# Reading a nanobody interface on a nuclear transport factor 2 family protein

The surface this nanobody covers centers on a tryptophan-bearing loop that runs into an acidic stretch, with a helix and several hydrophobic strand residues alongside. It belongs to a nuclear transport factor 2 family protein from Herbidospora.

Target sequence: MDFIELTERAWKANREGDASFYDAYLTDDPVAISPWGVETDRAAILRTFAENENPYTRTDQSEHRVVRLSDTSVVHTARVEIDSERGTMVVHATTTMVLDSSGAWRAAVFQITPVA

Starting nanobody: EVQLVESGGGLVQPGGSLTLSCAASGFSVSPYLMAWYRQAPGKKRELVAGINVSGSTVYMDSVKGRFTISRDNAKNSVYLQMNSLRAEDTAVYYCAAAHNWFVLTPEDVDYWGQGTLVTVSS

Here is the predicted structure of the unmutated complex.
Amino acid sequence: MDFIELTERAWKANREGDASFYDAYLTDDPVAISPWGVETDRAAILRTFAENENPYTRTDQSEHRVVRLSDTSVVHTARVEIDSERGTMVVHATTTMVLDSSGAWRAAVFQITPVA
Amino acid sequence: EVQLVESGGGLVQPGGSLTLSCAASGFSVSPYLMAWYRQAPGKKRELVAGINVSGSTVYMDSVKGRFTISRDNAKNSVYLQMNSLRAEDTAVYYCAAAHNWFVLTPEDVDYWGQGTLVTVSS
């Protein structure tokens, strides 16, 4: 599995508001973490990634790191530059991915840390 | 028309308490991340407290332990209980709603209230 390519597809889906991608990509009990706290409501997480009134116009990943925890679990980290109509921000993003029984890699935990 | 209307501001002595209320009309608050921001004269608008859909809360360091954000989705309202008020808490307080949990700056807020003035004076 090319985990960098998978996260590129995820950011593209985020920019495009592709709810069906995220509904398949997120595990059944995902956790999303930001400076606003911890969100565990799956519908709220889907709305955040797919139903954005201020859609991202550019997401550029760099400084990729892939940490393989086991044959079925991986952590990806990257620096992400994000443009929208409201401005530019930079975050460090962490995605914990697990291999499900169908052979698909799915995001279980997603976290951002803003770069000040 | 979408509106957020704050109330409960006023003049209070140091060490006093106030409860700010924010009532929404034209939309439901329940799917939104809700927040209170404040702006003192000559300063940038800053996040005071936020509460997400799951009820997780965040506070700026200077208000932790003194302020409590809460929401009542049935009343379409958000509250800020402000205790142990200090002179530096003097500001216009704004209610805010956002779809995106990545809201890190005031520019990312979807809806703003009109503001309510809190003055803490000795």

All structures and changes in binding described here are computed predictions, not experimental observations. Residues are numbered sequentially along each chain, without an antibody numbering scheme.

In the starting model, the binder's second complementarity-determining region (CDR2) lies along target residues Val38 to Asp41, while CDR3 reaches the hydrophobic strands. All three CDRs and the framework meet the target's Trp36. Each mutant is made from the best binder so far, called the reference, and compared with it.

## 1. What happens on changing serine 54 to tyrosine?

The mutation is predicted to be damaging. Ser54, in CDR2, hydrogen-bonds to the target's Glu39 and to the backbone of its Thr40 and Asp41. The mutant cannot be placed reliably on the target. Tyrosine keeps a hydroxyl, but probably holds it too far out to make the same bonds. The starting design remains the reference.

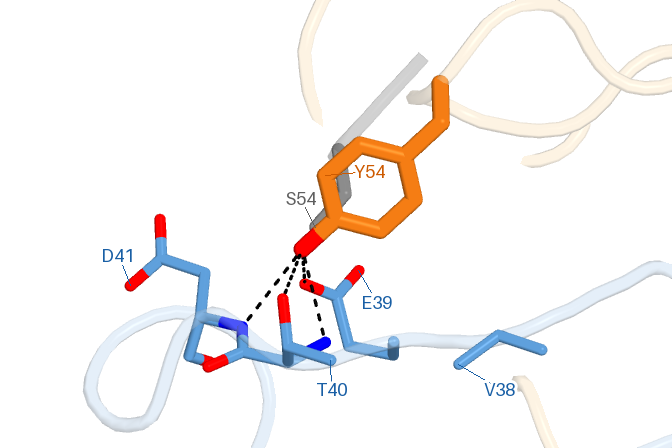
Serine 54 to tyrosine beside target Val38, Glu39, Thr40 and Asp41, with the old side chain gray, the new one orange and target residues blue. In every panel, a dashed line is a polar contact in that particular model; the text counts only contacts that most of the models share.

## 2. What comes of pairing proline 31 to arginine with aspartate 108 to glutamate?

The pair is computed to be favorable and becomes the reference. In CDR1, Pro31 only grazes the target's Arg47, whereas Arg31 lies against it and adds a backbone hydrogen bond, despite their like charges. In CDR3, Glu108 loses the backbone bond that Asp108 makes to target Arg86. Binder His99 also gains contact with target Glu51. Neither mutation can be credited alone.

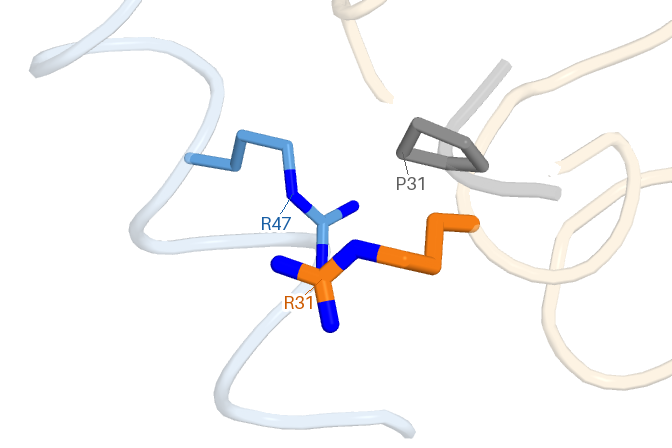
Proline 31 to arginine beside target Arg47.

## 3. How do serine 54 to alanine and serine 56 to threonine fare together?

They are predicted to be severely damaging, and both serines stay. The model finds no dependable binding arrangement. Within CDR2, Ser56 only brushes target Gly37 and Val38 in this reference, while Ser54 bonds to the target from Glu39 to Asp41. Losing the Ser54 hydroxyl is a plausible cause, though the pairing leaves that unproven.

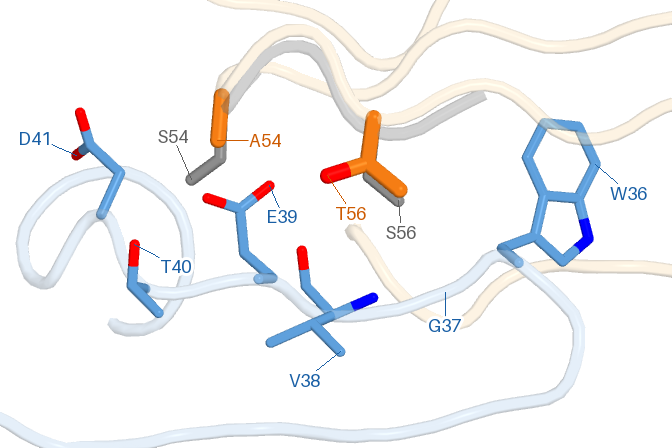
Serine 54 to alanine and serine 56 to threonine, overlaid on the reference pose near target Trp36 through Asp41.

## 4. What does tryptophan 101 to phenylalanine do?

It is predicted to be tolerated, with essentially no change, so Trp101 stays. This CDR3 residue rests against target Ala32, Ile33, Ser34, Glu39 and Phe110. The smaller ring gives up the target's Phe110 but reaches its Trp36, Gly37 and Val38, and the backbone adds a bond to target Ser34. These gains and losses may roughly cancel.

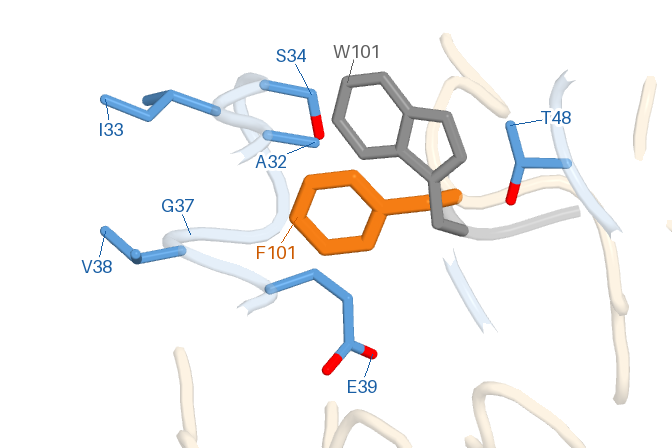
Tryptophan 101 to phenylalanine among target Ala32, Ile33, Ser34, Gly37, Val38, Glu39 and Thr48.

## 5. What follows from valine 103 to isoleucine plus aspartate 110 to tyrosine?

This CDR3 pair is computed to be strongly unfavorable and is dropped. Val103 holds target Trp36 through packing and a backbone hydrogen bond, while Asp110 sits near the like-charged target Glu53. The mutant's placement is uncertain. Isoleucine might crowd the loop, or tyrosine might fit poorly despite removing a repulsion, but their effects cannot be separated.

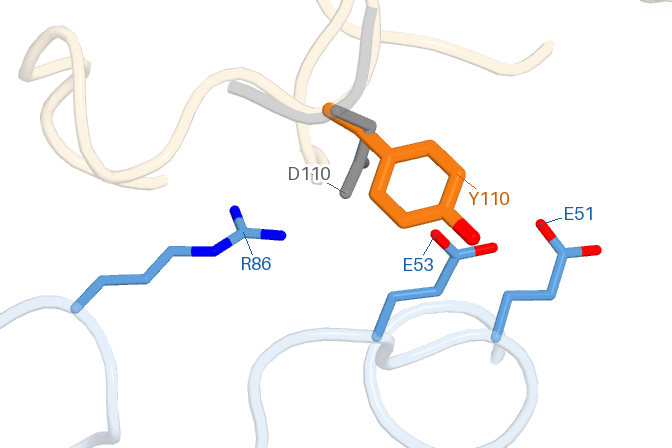
Aspartate 110 to tyrosine, overlaid on the reference pose near target Glu51, Glu53 and Arg86.

## 6. How does the binder respond to serine 54 to lysine?

The result is predicted to be very damaging, and Ser54 is retained. A positive charge might seem suited to target Glu39 and Asp41, yet no trustworthy complex emerges. As with the earlier replacements, the likely problem is the loss of a short hydroxyl group that can bond directly to the target backbone.

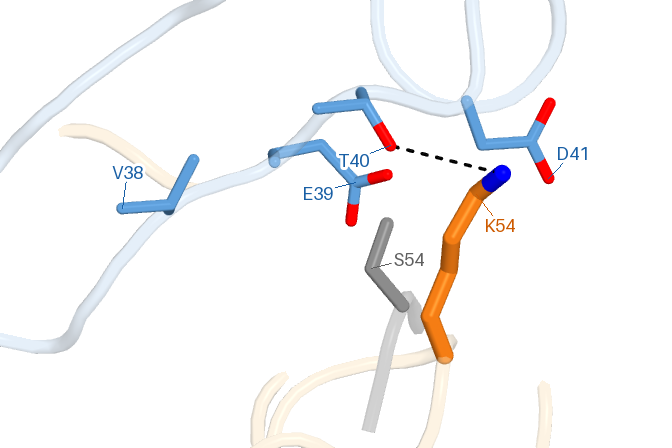
Serine 54 to lysine beside target Val38 through Asp41.

## 7. What is the effect of valine 109 to phenylalanine?

The mutation is predicted to be advantageous and joins the reference. Val109, in CDR3, makes only glancing contact with target Arg86, but Phe109 reaches target Trp36. Its binder neighbors also engage Arg86, Glu108 through a backbone hydrogen bond and Asp110 through a salt bridge, while Glu107 loses its bond there. The larger ring probably helps bury the tryptophan.

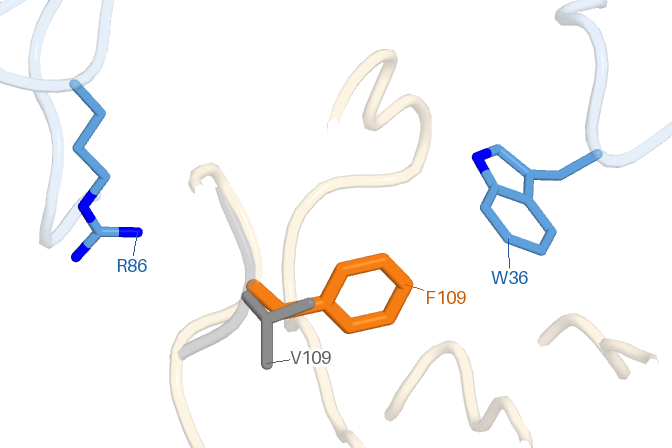
Valine 109 to phenylalanine with target Trp36 and Arg86.

## 8. What happens on changing phenylalanine 109 to aspartate?

This change is computed to be highly unfavorable, so Phe109 stays. The CDR3 ring that meets target Trp36 is gone, and the mutant cannot be positioned with confidence. With phenylalanine ahead of both valine and aspartate, the site appears to reward a large nonpolar surface.

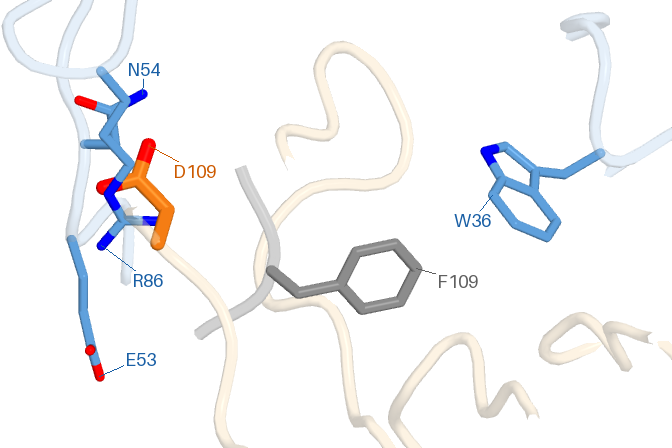
Phenylalanine 109 to aspartate, overlaid on the reference pose near target Trp36, Glu53, Asn54 and Arg86.

## 9. How does glycine 50 to leucine fare?

It is predicted to be severely damaging and is not kept. Gly50, in CDR2, scarcely contacts target Trp36, which might suggest room to fill. The leucine mutant, however, yields no reliable complex. Having no side chain here may be what leaves space for the tryptophan.

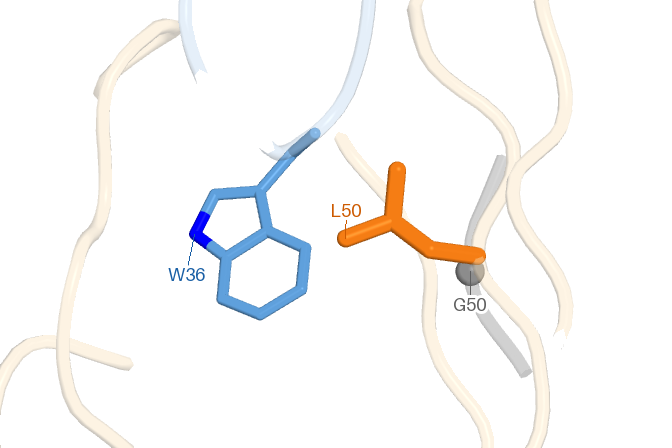
Glycine 50 to leucine beside target Trp36.

## 10. What do serine 56 to leucine and valine 58 to leucine do together?

The combination is computed to be strongly unfavorable, leaving the reference unchanged. In this reference Ser56 hydrogen-bonds to the backbone of target Val38, which Leu56 merely skims. Leu58 still meets target Trp36, as valine does. Binder Asn52 also loses its bonds to target Val38 and Glu39, suggesting that one or both leucines unseat CDR2.

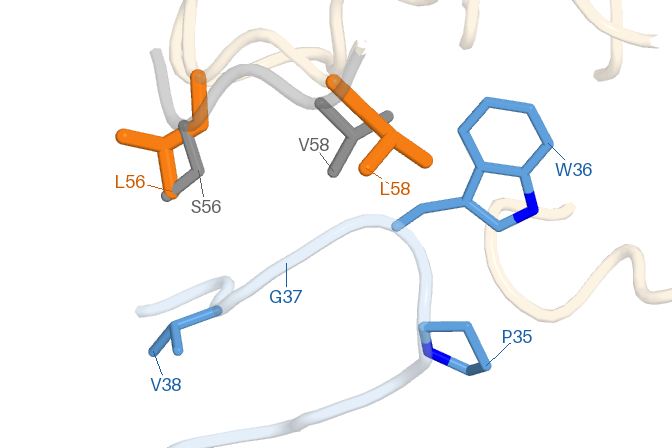
Serine 56 to leucine and valine 58 to leucine along target Pro35 through Val38.

## 11. What comes of leucine 33 to tryptophan?

Tryptophan is predicted to be very damaging here, and Leu33 remains. Either side chain at this CDR1 position contacts target Trp36. Elsewhere, binder Arg31 loses a salt bridge to target Glu51, and binder Ser54 loses packing against target Glu39. The bulkier ring may shift the binder enough to disturb other contacts.

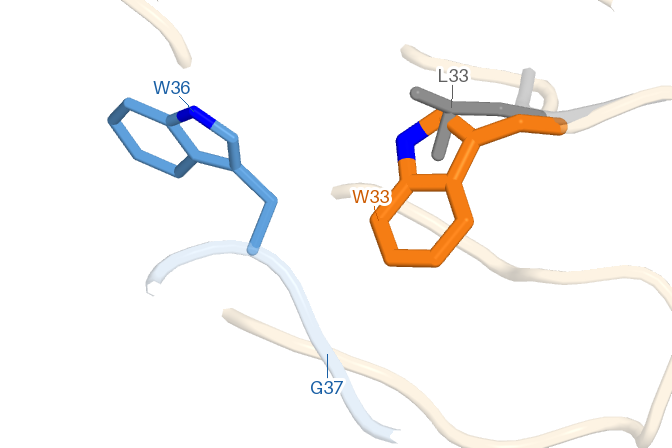
Leucine 33 to tryptophan beside target Trp36 and Gly37.

## 12. What does tryptophan 101 to phenylalanine do in the current reference?

It is predicted to be strongly advantageous and is carried forward. In CDR3, Phe101 again trades target Phe110 for broad contact along the loop, from target Trp36 to Glu39, and its backbone bonds to target Thr48 as well as Ser34. Binder Tyr32 gains a hydrogen bond to target Glu53.

The same mutation is neutral in mutant 4, which differs only in having valine at binder position 109. Phe101 touches the same residues in both, so its contacts do not explain the difference. The two phenylalanines may cooperate around target Trp36.

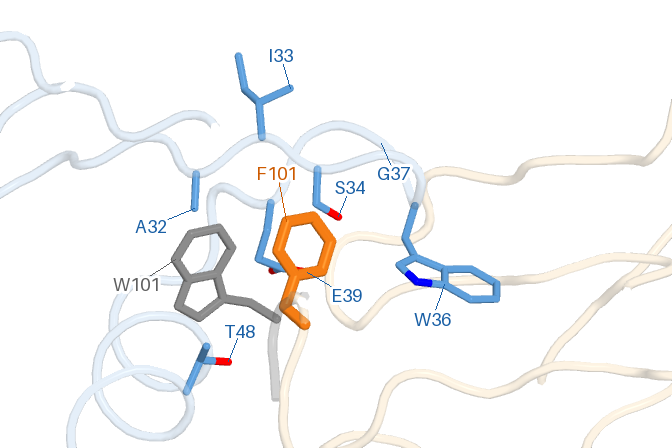
Tryptophan 101 to phenylalanine among target Ala32, Ile33, Ser34, Trp36, Gly37, Glu39 and Thr48.

## 13. What is the effect of valine 53 to histidine?

The mutation is computed to be unfavorable, so Val53 stays. This CDR2 valine nestles against target Asp41 and Ala44. Histidine keeps the Ala44 contact and the backbone bond to target Glu39, but leans on Glu39 instead of Asp41. Binder Ser54 loses bonds to target Thr40 and Asp41, suggesting that the ring displaces its neighbor.

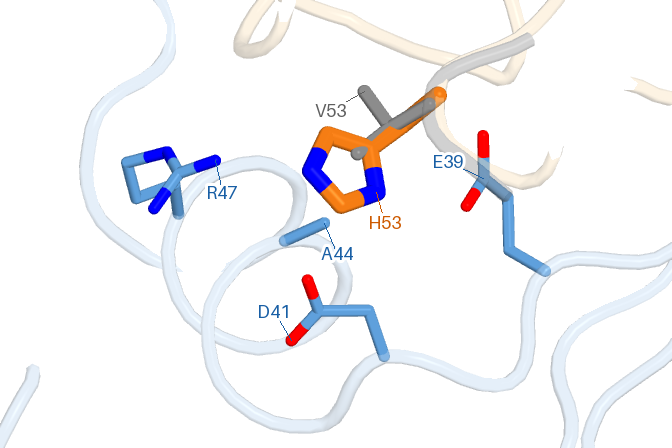
Valine 53 to histidine near target Glu39, Asp41, Ala44 and Arg47.

## 14. How does the binder respond to arginine 31 to aspartate?

The charge reversal is predicted to be tolerated, with no clear gain, and Arg31 stays. In CDR1, Asp31 replaces a like-charge pairing with a salt bridge to target Arg47. However, the backbone bond to Arg47 disappears, as does the packing of binder His99 against target Glu51. Those losses may offset the better charge match.

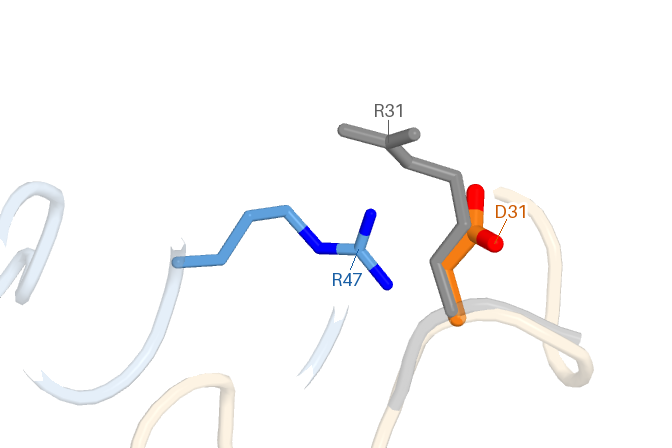
Arginine 31 to aspartate beside target Arg47.

## 15. What follows from leucine 33 to phenylalanine?

This mutant is computed to be highly unfavorable and is set aside. The CDR1 position still contacts target Trp36, but binder Ala35 no longer does, and binder Tyr32 loses its bond to target Glu53. New contacts from binder His99 evidently do not compensate. Like tryptophan, phenylalanine seems too bulky here.

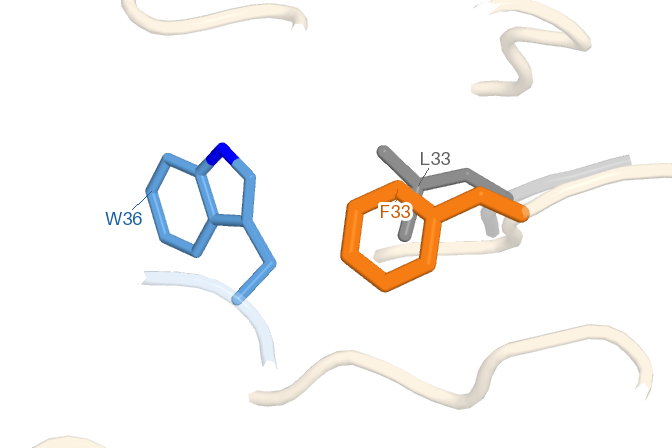
Leucine 33 to phenylalanine beside target Trp36.

## 16. How does serine 54 to tryptophan fare?

It is predicted to be severely damaging, and the reference stands. No credible placement emerges for the mutant. A large indole presumably cannot reproduce the close hydrogen bonds between this CDR2 serine and target Glu39, Thr40 and Asp41.

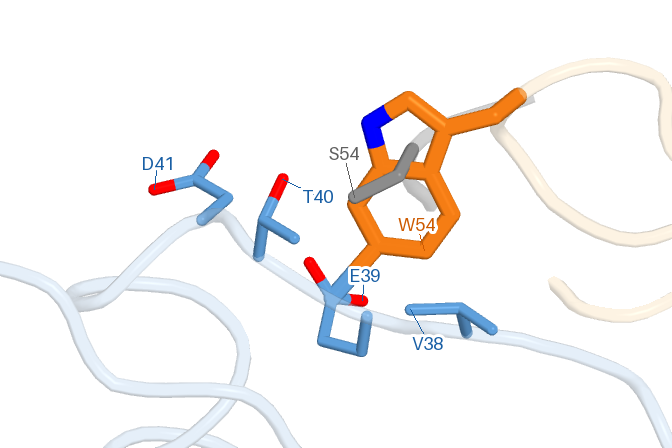
Serine 54 to tryptophan beside target Val38 through Asp41.

## What this target wants from a binder

The best design is mutant 12, predicted to be far more favorable than the start. It carries proline 31 to arginine, tryptophan 101 to phenylalanine, aspartate 108 to glutamate and valine 109 to phenylalanine.

Final nanobody: EVQLVESGGGLVQPGGSLTLSCAASGFSVSRYLMAWYRQAPGKKRELVAGINVSGSTVYMDSVKGRFTISRDNAKNSVYLQMNSLRAEDTAVYYCAAAHNFFVLTPEEFDYWGQGTLVTVSS

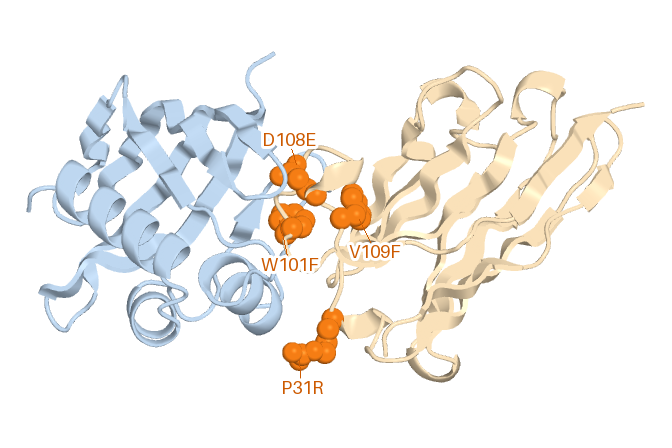
The whole final complex, with the target pale blue, the binder pale orange and side chains that differ from the start as orange spheres.

The predictions favor a closely fitted hydrophobic enclosure for target Trp36, formed by binder Leu33, Ala35, Leu47, Val58, Phe101, Val103 and Phe109. Phenylalanine is preferred at binder position 109 and, once it is there, at 101. Nearby, binder Phe102 covers target Phe49, Phe110 and Ile112, while binder Leu104 covers target Pro35, Met89 and Pro114.

Along target Val38 to Asp41, the predictions favor compact CDR2 residues: Asn52 and especially Ser54 for hydrogen bonding, with Val53 packing between them. Charge matching is a less dependable guide. Binder Asp110 pairs with target Arg86 in the final model, but binder position 31 does about equally well with either charge.

The models argue against aromatic rings at binder position 33, leucine at 50, histidine at 53, aspartate at 109 and replacement of Ser54. Mutations at binder positions 56, 58, 103 and 110 are disfavored in the pairs tested, so their individual preferences remain open.